# Designing a helical minibinder against a KTSC domain

The site on this target, a KTSC domain-containing protein from Chitinophagaceae, poses a problem of mixed chemistry. Its largely helical surface sets a valine and a tyrosine among charged side chains, glutamines and histidines. A binder must cover the nonpolar groups without stripping water from polar ones and leaving them unpaired.

Target sequence: MKKYNSGAPTGVISYQYGAGYISILFEGGHTYTYTYQSAGKVHVEQMKRLADAQKGLNTYINQHHPVFAEKR

Starting minibinder, 74 residues: MSETERKRIIAIIKILAELAKRNPKNKELIRLIEAAVPIFDRRYVEDDEVTEALLELMDVINEIKEELEKEANQ

All structures and binding effects here come from computed models of the complex, with nothing measured.

Initially, binder V37, L54 and L55 surround target V42, while binder D41 hydrogen-bonds to the backbone of target K41 and V42. Binder V45, D48 and T51 also engage target K41. Farther along, binder D59 meets target Q46 and R49, and binder E34 and N62 hydrogen-bond to target H64.

Each step makes substitutions in the current lead, the best binder so far. Residues belong to the binder unless identified as the target's.

## 1. L54I/N62S/E69R

The calculation disfavors L54I/N62S/E69R, all in helix 3, so the starting design stays. I54 still rests against target V42, and S62 keeps the hydrogen bond to target H64. R69 gives up a marginal touch on target Q63, and V37 leaves target V42. Although M58 and K65 gain contacts, the fit around that valine may be poorer.

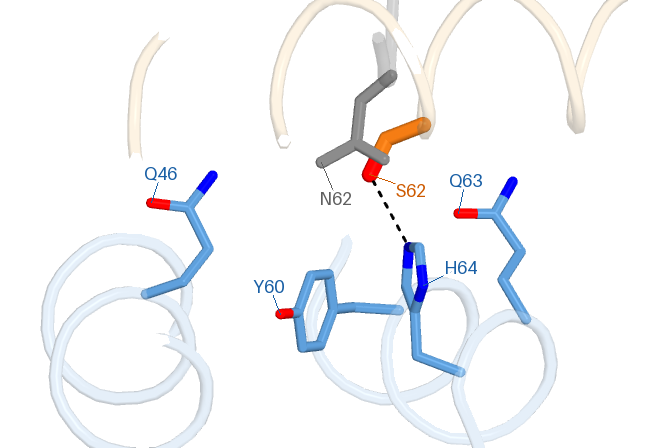
N62S, with the old side chain gray, the new one orange, and target Q46, Y60, Q63 and H64 blue. Here and below, any dashes link polar atoms that lie close in one sampled model; the text counts only contacts that most of the models share.

## 2. E34S/D48K/T51S/L55Q

E34S/D48K/T51S/L55Q is far inferior by the score and is discarded. No reliable complex emerges, so any explanation rests on the old contacts. D48K turns a salt bridge with target K41 into a likely repulsion, and L55Q puts an amide beside nonpolar target V42. The serines replace hydrogen-bond partners of target H64 and K41.

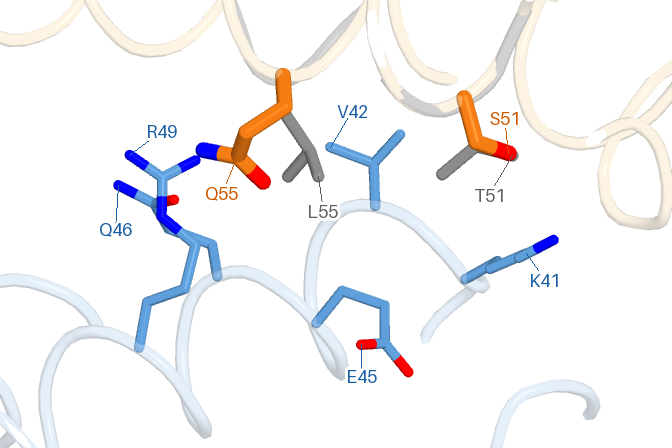
L55Q and T51S laid onto the earlier design's pose, near target K41, V42, E45 and Q46.

## 3. P38R/K65E

P38R/K65E is predicted to boost binding and becomes the current lead. In helix 2, R38 hydrogen-bonds to target H43, where proline had no lasting contact. E65 lies against target Q63, whereas lysine only grazed target H64. Removing a proline may also steady the helix, but the two substitutions cannot be judged separately.

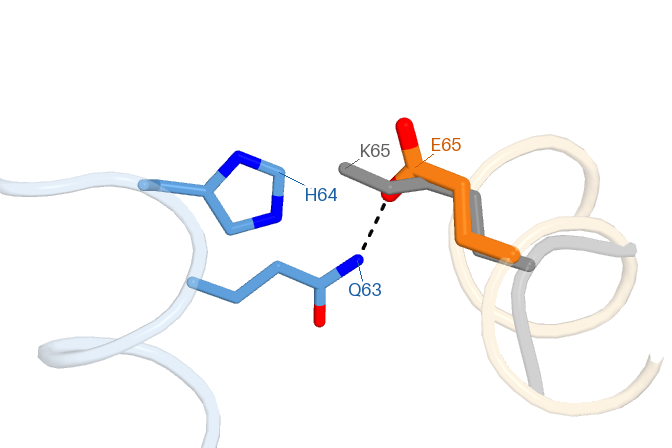
K65E beside target Q63 and H64.

## 4. D47Q/T51L/E65S

D47Q/T51L/E65S leaves predicted binding about the same and is not kept. L51 trades threonine's hydrogen bond to target K41 for packing that extends to target V42, and S65 hydrogen-bonds to target Q63. Meanwhile, target K41 loses its salt bridge with D48, its hydrogen bond with V45 and a faint touch from position 47. Gains and losses plausibly cancel.

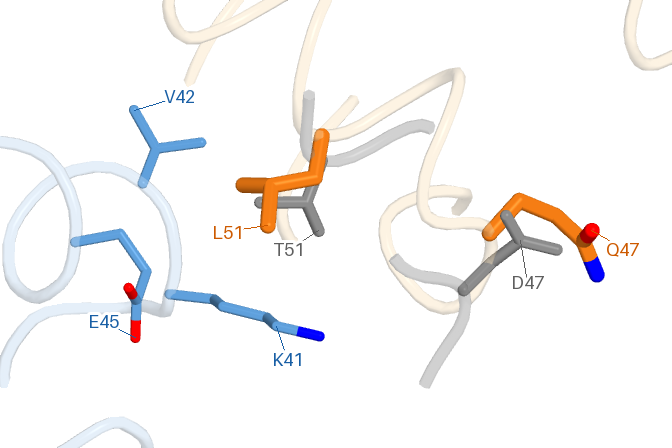
T51L and D47Q with target K41, V42 and E45.

## 5. V37A/N62D/E65D

By the score, V37A/N62D/E65D is inferior to the current lead, which stands. A37 no longer reaches target V42, and the shorter D65 scarcely meets target Q63. D62 retains the hydrogen bond to target H64 and, with M58, gains contact with target Y60, apparently without making up for the losses.

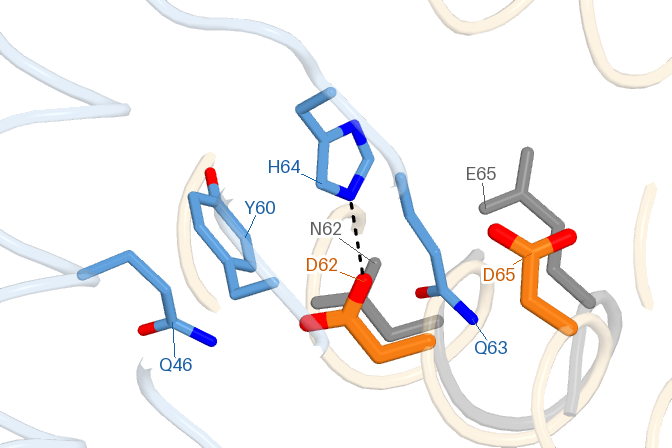
N62D and E65D near target Y60, Q63 and H64.

## 6. T51I/N62F/E65L

The calculation favors T51I/N62F/E65L, and all three substitutions carry forward. F62 gives up asparagine's hydrogen bond to target H64 and settles against target L50, T59 and Y60. I51 keeps the packing on target K41 without the hydrogen bond, while L65 only brushes target Q63 and H64. Elsewhere, M58 reaches target Y60, D41 meets target G40, and R31 hydrogen-bonds to the backbone of target Q63. Covering a largely nonpolar patch with an aromatic ring is an attractive explanation, although its effect is not isolated.

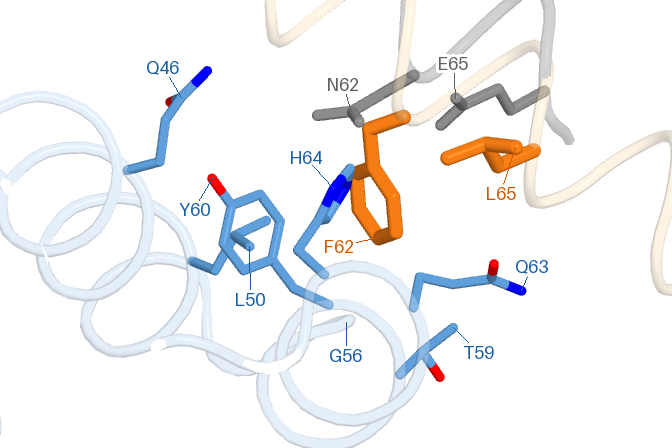
N62F and E65L with target L50, T59, Y60, Q63 and H64.

## 7. V37I/L54S/M58L/L65Y

V37I/L54S/M58L/L65Y is predicted to diminish binding sharply and is dropped. The binder's placement becomes uncertain. In the current lead, V37, L54 and M58 all touch target V42, and M58 also spans target Y60 and H64. A small polar serine and two reshaped neighbors could disrupt this hydrophobic cluster.

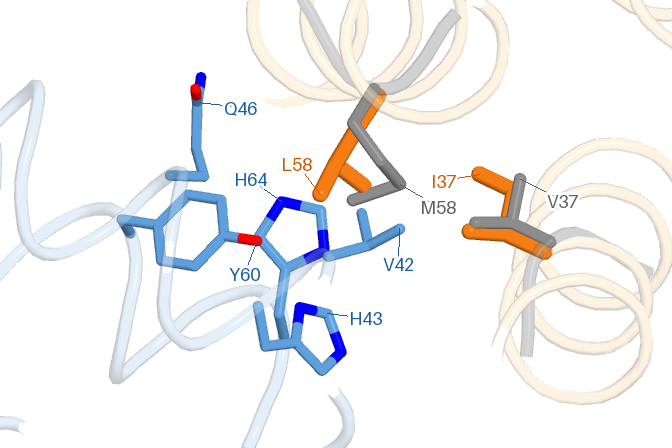
M58L and V37I around target V42, Y60 and H64.

## 8. R31E/F62A/L65E/E69R

The calculation strongly disfavors R31E/F62A/L65E/E69R, leaving the current lead in place. A62 loses the ring's contacts with target L50, T59 and Y60, and E31 loses the hydrogen bond to the backbone of target Q63. E34, E52 and M58 also shed contacts. New ones, including E65 with target H64 and R69 with target T59, seem a poor exchange.

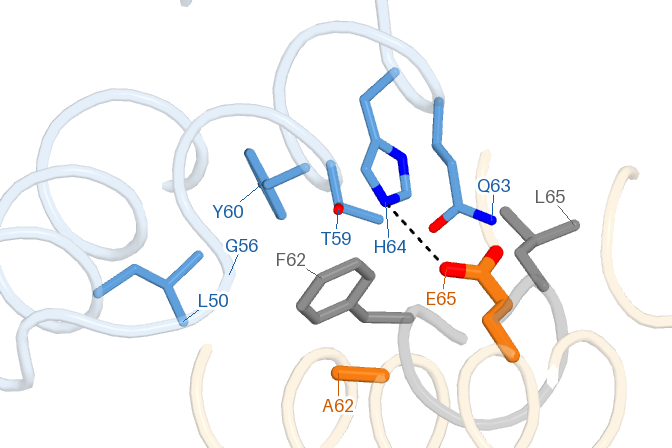
F62A and L65E facing target L50, T59, Y60 and H64.

## 9. V45S/D47S

With V45S/D47S the score is essentially unchanged, and the current lead stays. Both positions lie in the loop between helices 2 and 3. S45 loses valine's packing against target K41 but preserves the hydrogen bond, which uses the binder's backbone and so needs no particular side chain. Position 47 has no persistent target contact before or after.

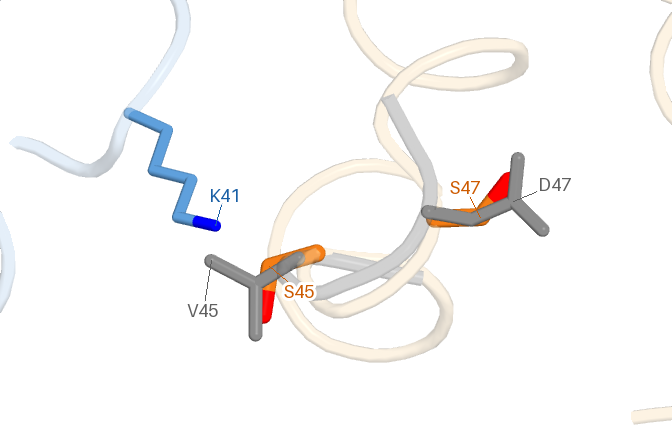
V45S and D47S beside target K41.

## 10. D41V/L55R/M58Q/L65H

D41V/L55R/M58Q/L65H is greatly inferior by the score and is set aside. Its docking is too uncertain to read. Valine cannot reproduce the side-chain hydrogen bonds from D41 to the backbone of target K41 and V42. R55 and Q58 also put polar groups where hydrophobic side chains covered target V42, so several causes are plausible.

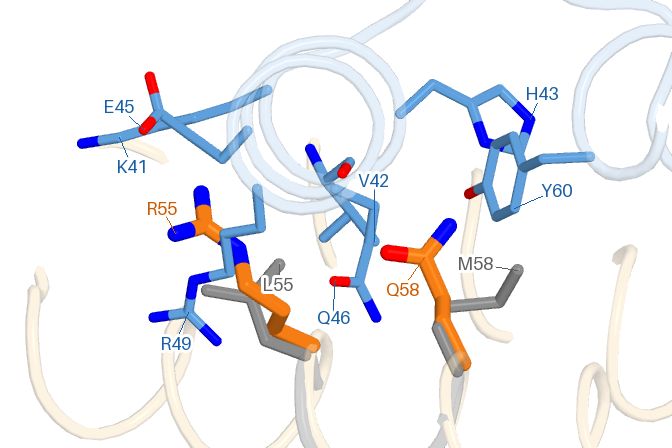
L55R and M58Q superimposed on the earlier design's pose, with target V42, Q46, R49 and Y60.

## 11. I51D/F62L

I51D/F62L is expected to diminish binding greatly, and neither substitution is kept. The model gives no dependable arrangement of the chains. Aspartate might pair with a lysine, but it offers little of the hydrocarbon that I51 laid against target K41. Leucine, though hydrophobic, may not match the flat ring's coverage of target L50, T59 and Y60.

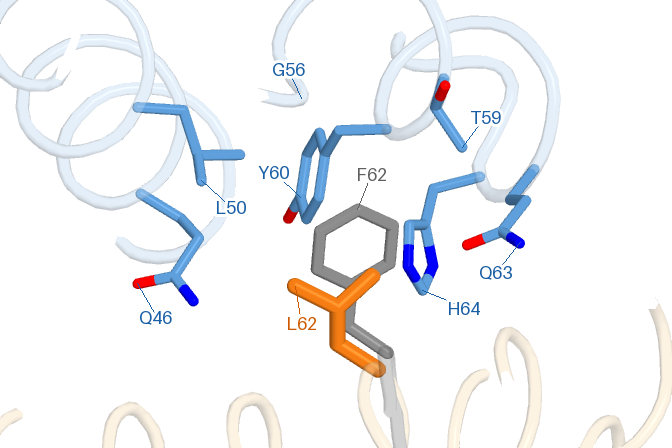
F62L opposite target L50, T59 and Y60.

## 12. D41Y/L54F

D41Y/L54F is heavily disfavored by the calculation and goes no further. The new contacts cannot be assigned with confidence. Both original residues sit against target V42, where two aromatic rings may not fit, and tyrosine removes the carboxylate that hydrogen-bonds to the target backbone.

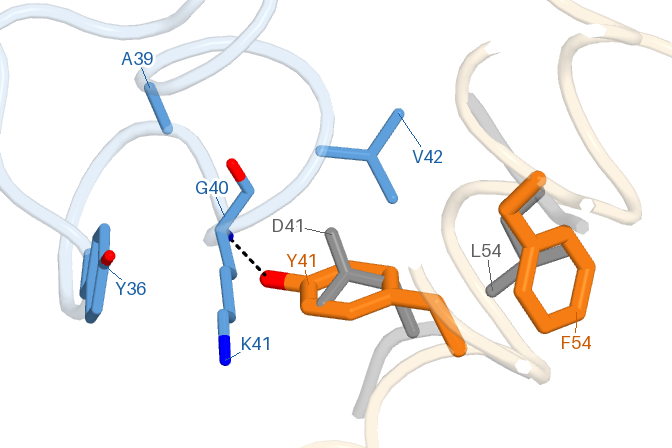
D41Y and L54F near target G40, K41 and V42.

## 13. R38H/L54F/F62R

R38H/L54F/F62R scores as far inferior, so the current lead holds. No trustworthy binding geometry is found. H38 may not reach the backbone of target A39, which is R38's partner in the current lead. F54 could crowd target V42, and R62 brings a charge to the patch formed by target L50, T59 and Y60.

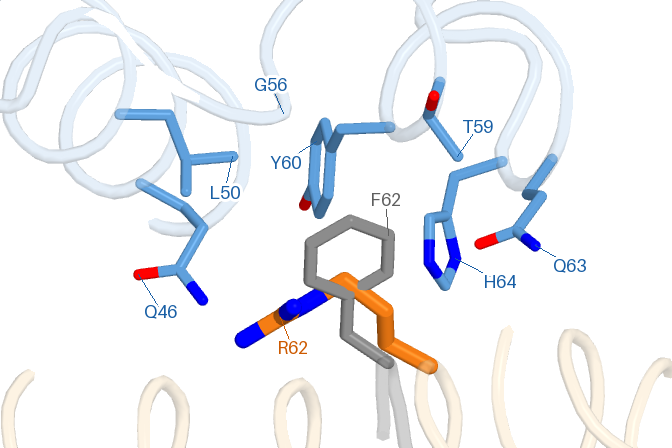
F62R with target L50, T59 and Y60.

## 14. R38K/V45S/D59N/F62W

Predicted binding diminishes steeply with R38K/V45S/D59N/F62W, which is not adopted. K38 loses the hydrogen bond to the backbone of target A39, and N59 loses the one to target Q46. The larger W62 still meets target L50 and Y60 but exchanges target T59 for target G56. Since V45S is tolerated in step 9, suspicion falls on the other three substitutions.

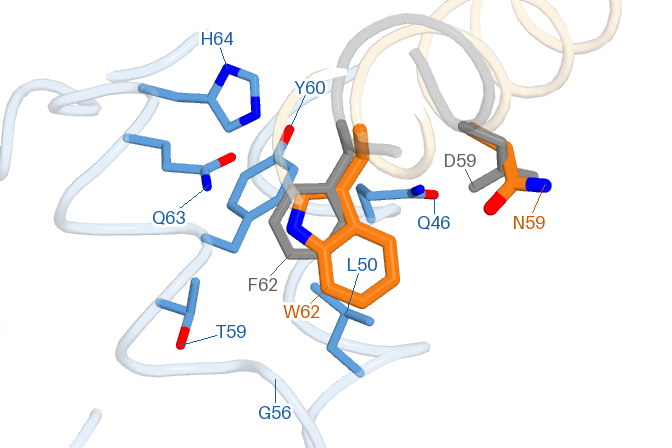
F62W and D59N among target Q46, L50, G56 and Y60.

## 15. N26D/V45G/I51T/L55V

The calculation disfavors N26D/V45G/I51T/L55V by a wide margin, and the current lead is retained. V55 touches target V42 and R49 but loses leucine's contacts with target E45 and Q46, while the salt bridge from E52 to target R49 disappears. T51 still lies against target K41, G45 keeps only its backbone hydrogen bond, and position 26 stays off the interface. Thinner packing and a more flexible loop may both contribute.

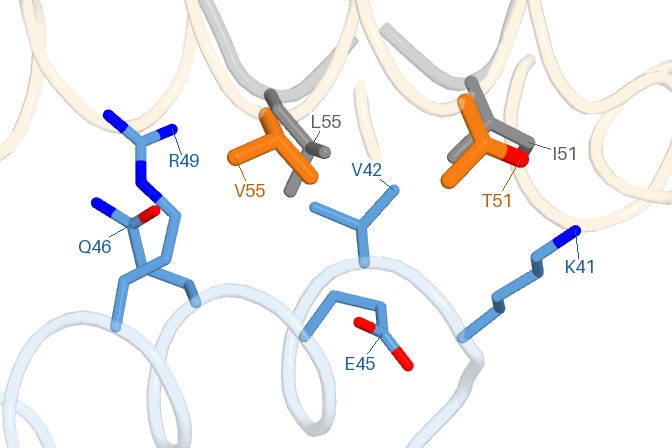
L55V and I51T alongside target K41, V42, E45, Q46 and R49.

## 16. A20L/V45S/D47S/D59T

A20L/V45S/D47S/D59T is superior by the score and becomes the current lead. T59 keeps the hydrogen bond to target Q46, S45 keeps its backbone bond to target K41, and neither L20 in helix 1 nor S47 holds a target contact. F62 and L65 now press against target Q63, while R31 releases it and F62 leaves target L50. The loop pair alone is neutral in step 9, which points to A20L, D59T or the combination. The contacts do not clearly explain the gain.

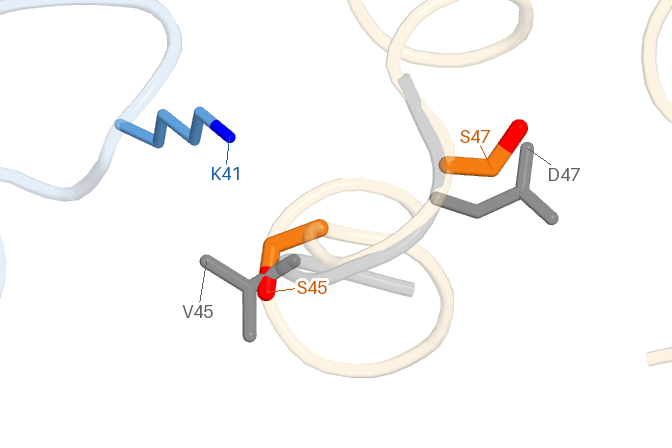
V45S and D47S next to target K41.

## 17. E34K/V37H/L54F

E34K/V37H/L54F is predicted to diminish binding severely and is discarded. The complex is not modelled reliably. E34K reverses the charge of a hydrogen-bond partner of target H64, while H37 and F54 put rings where aliphatic side chains met target V42. Every variant containing L54F fares much worse, though it never appears alone.

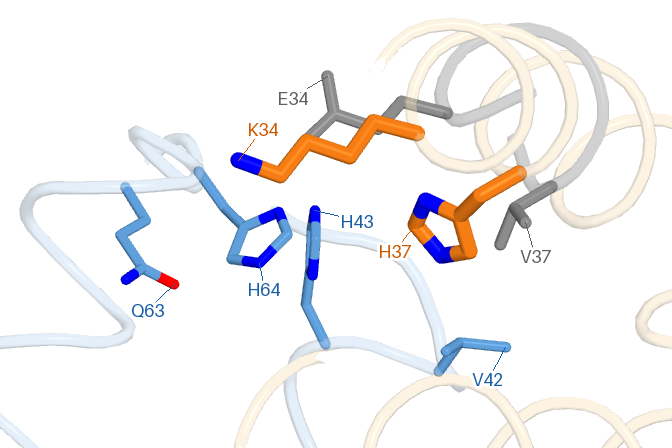
E34K and V37H near target V42, H43, Q63 and H64.

## 18. L55V/F62S/L65E

L55V/F62S/L65E is disfavored by the calculation and is not carried forward. S62 only skims target Y60 and H64, where phenylalanine covered target G56, T59, Y60 and Q63. V55 loses target E45, E65 loosens the contact with target Q63, and the salt bridge from D48 to target K41 breaks. Reduced packing along helix 3 is a likely cause.

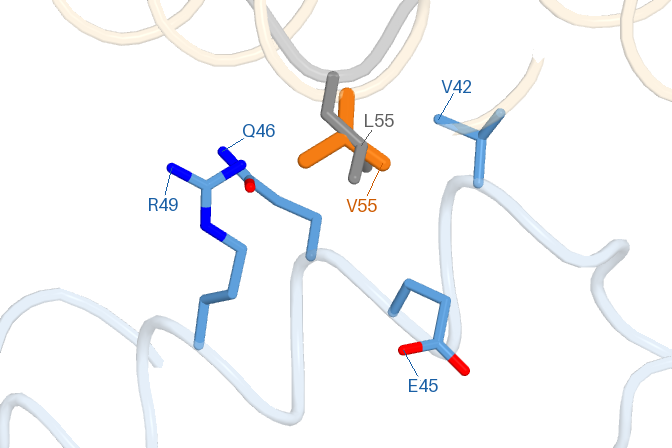
L55V with target V42, E45, Q46 and R49.

## The final design

The best design comes from step 16 and is far superior to the start by the score, with a confidently predicted interface. It accumulates A20L/P38R/V45S/D47S/T51I/D59T/N62F/K65L.

Final sequence: MSETERKRIIAIIKILAELLKRNPKNKELIRLIEAAVRIFDRRYSESDEVIEALLELMTVIFEILEELEKEANQ

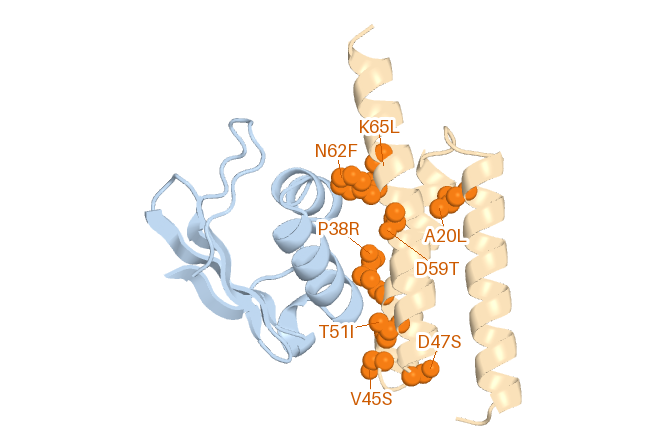
The whole final complex, with the target pale blue, the binder pale orange, and side chains that differ from the start as orange spheres.

## What this target wants from a binder

The predictions favor a hydrophobic collar around target V42, built from V37, L54, L55 and M58. Beside it, they favor phenylalanine at position 62, lying against target T59 and Y60. Aliphatic side chains flank this center, with I51 on target K41 and L65 on target Q63.

The favored designs also keep specific polar partners. D41 hydrogen-bonds to the backbone of target K41 and V42, D48 and E52 form salt bridges with target K41 and R49, and E34 pairs with target H64. Position 59 hydrogen-bonds to target Q46 as either aspartate or threonine. Loop positions 45 and 47 tolerate serine.

Because the substitutions come in groups, preferences at single positions remain inferences. With that caution, the predictions argue against shrinking the collar or adding polar or aromatic side chains to it, and against replacing the acids at positions 34, 41 and 48. They also discourage exchanging F62 for a small, aliphatic, charged or larger residue.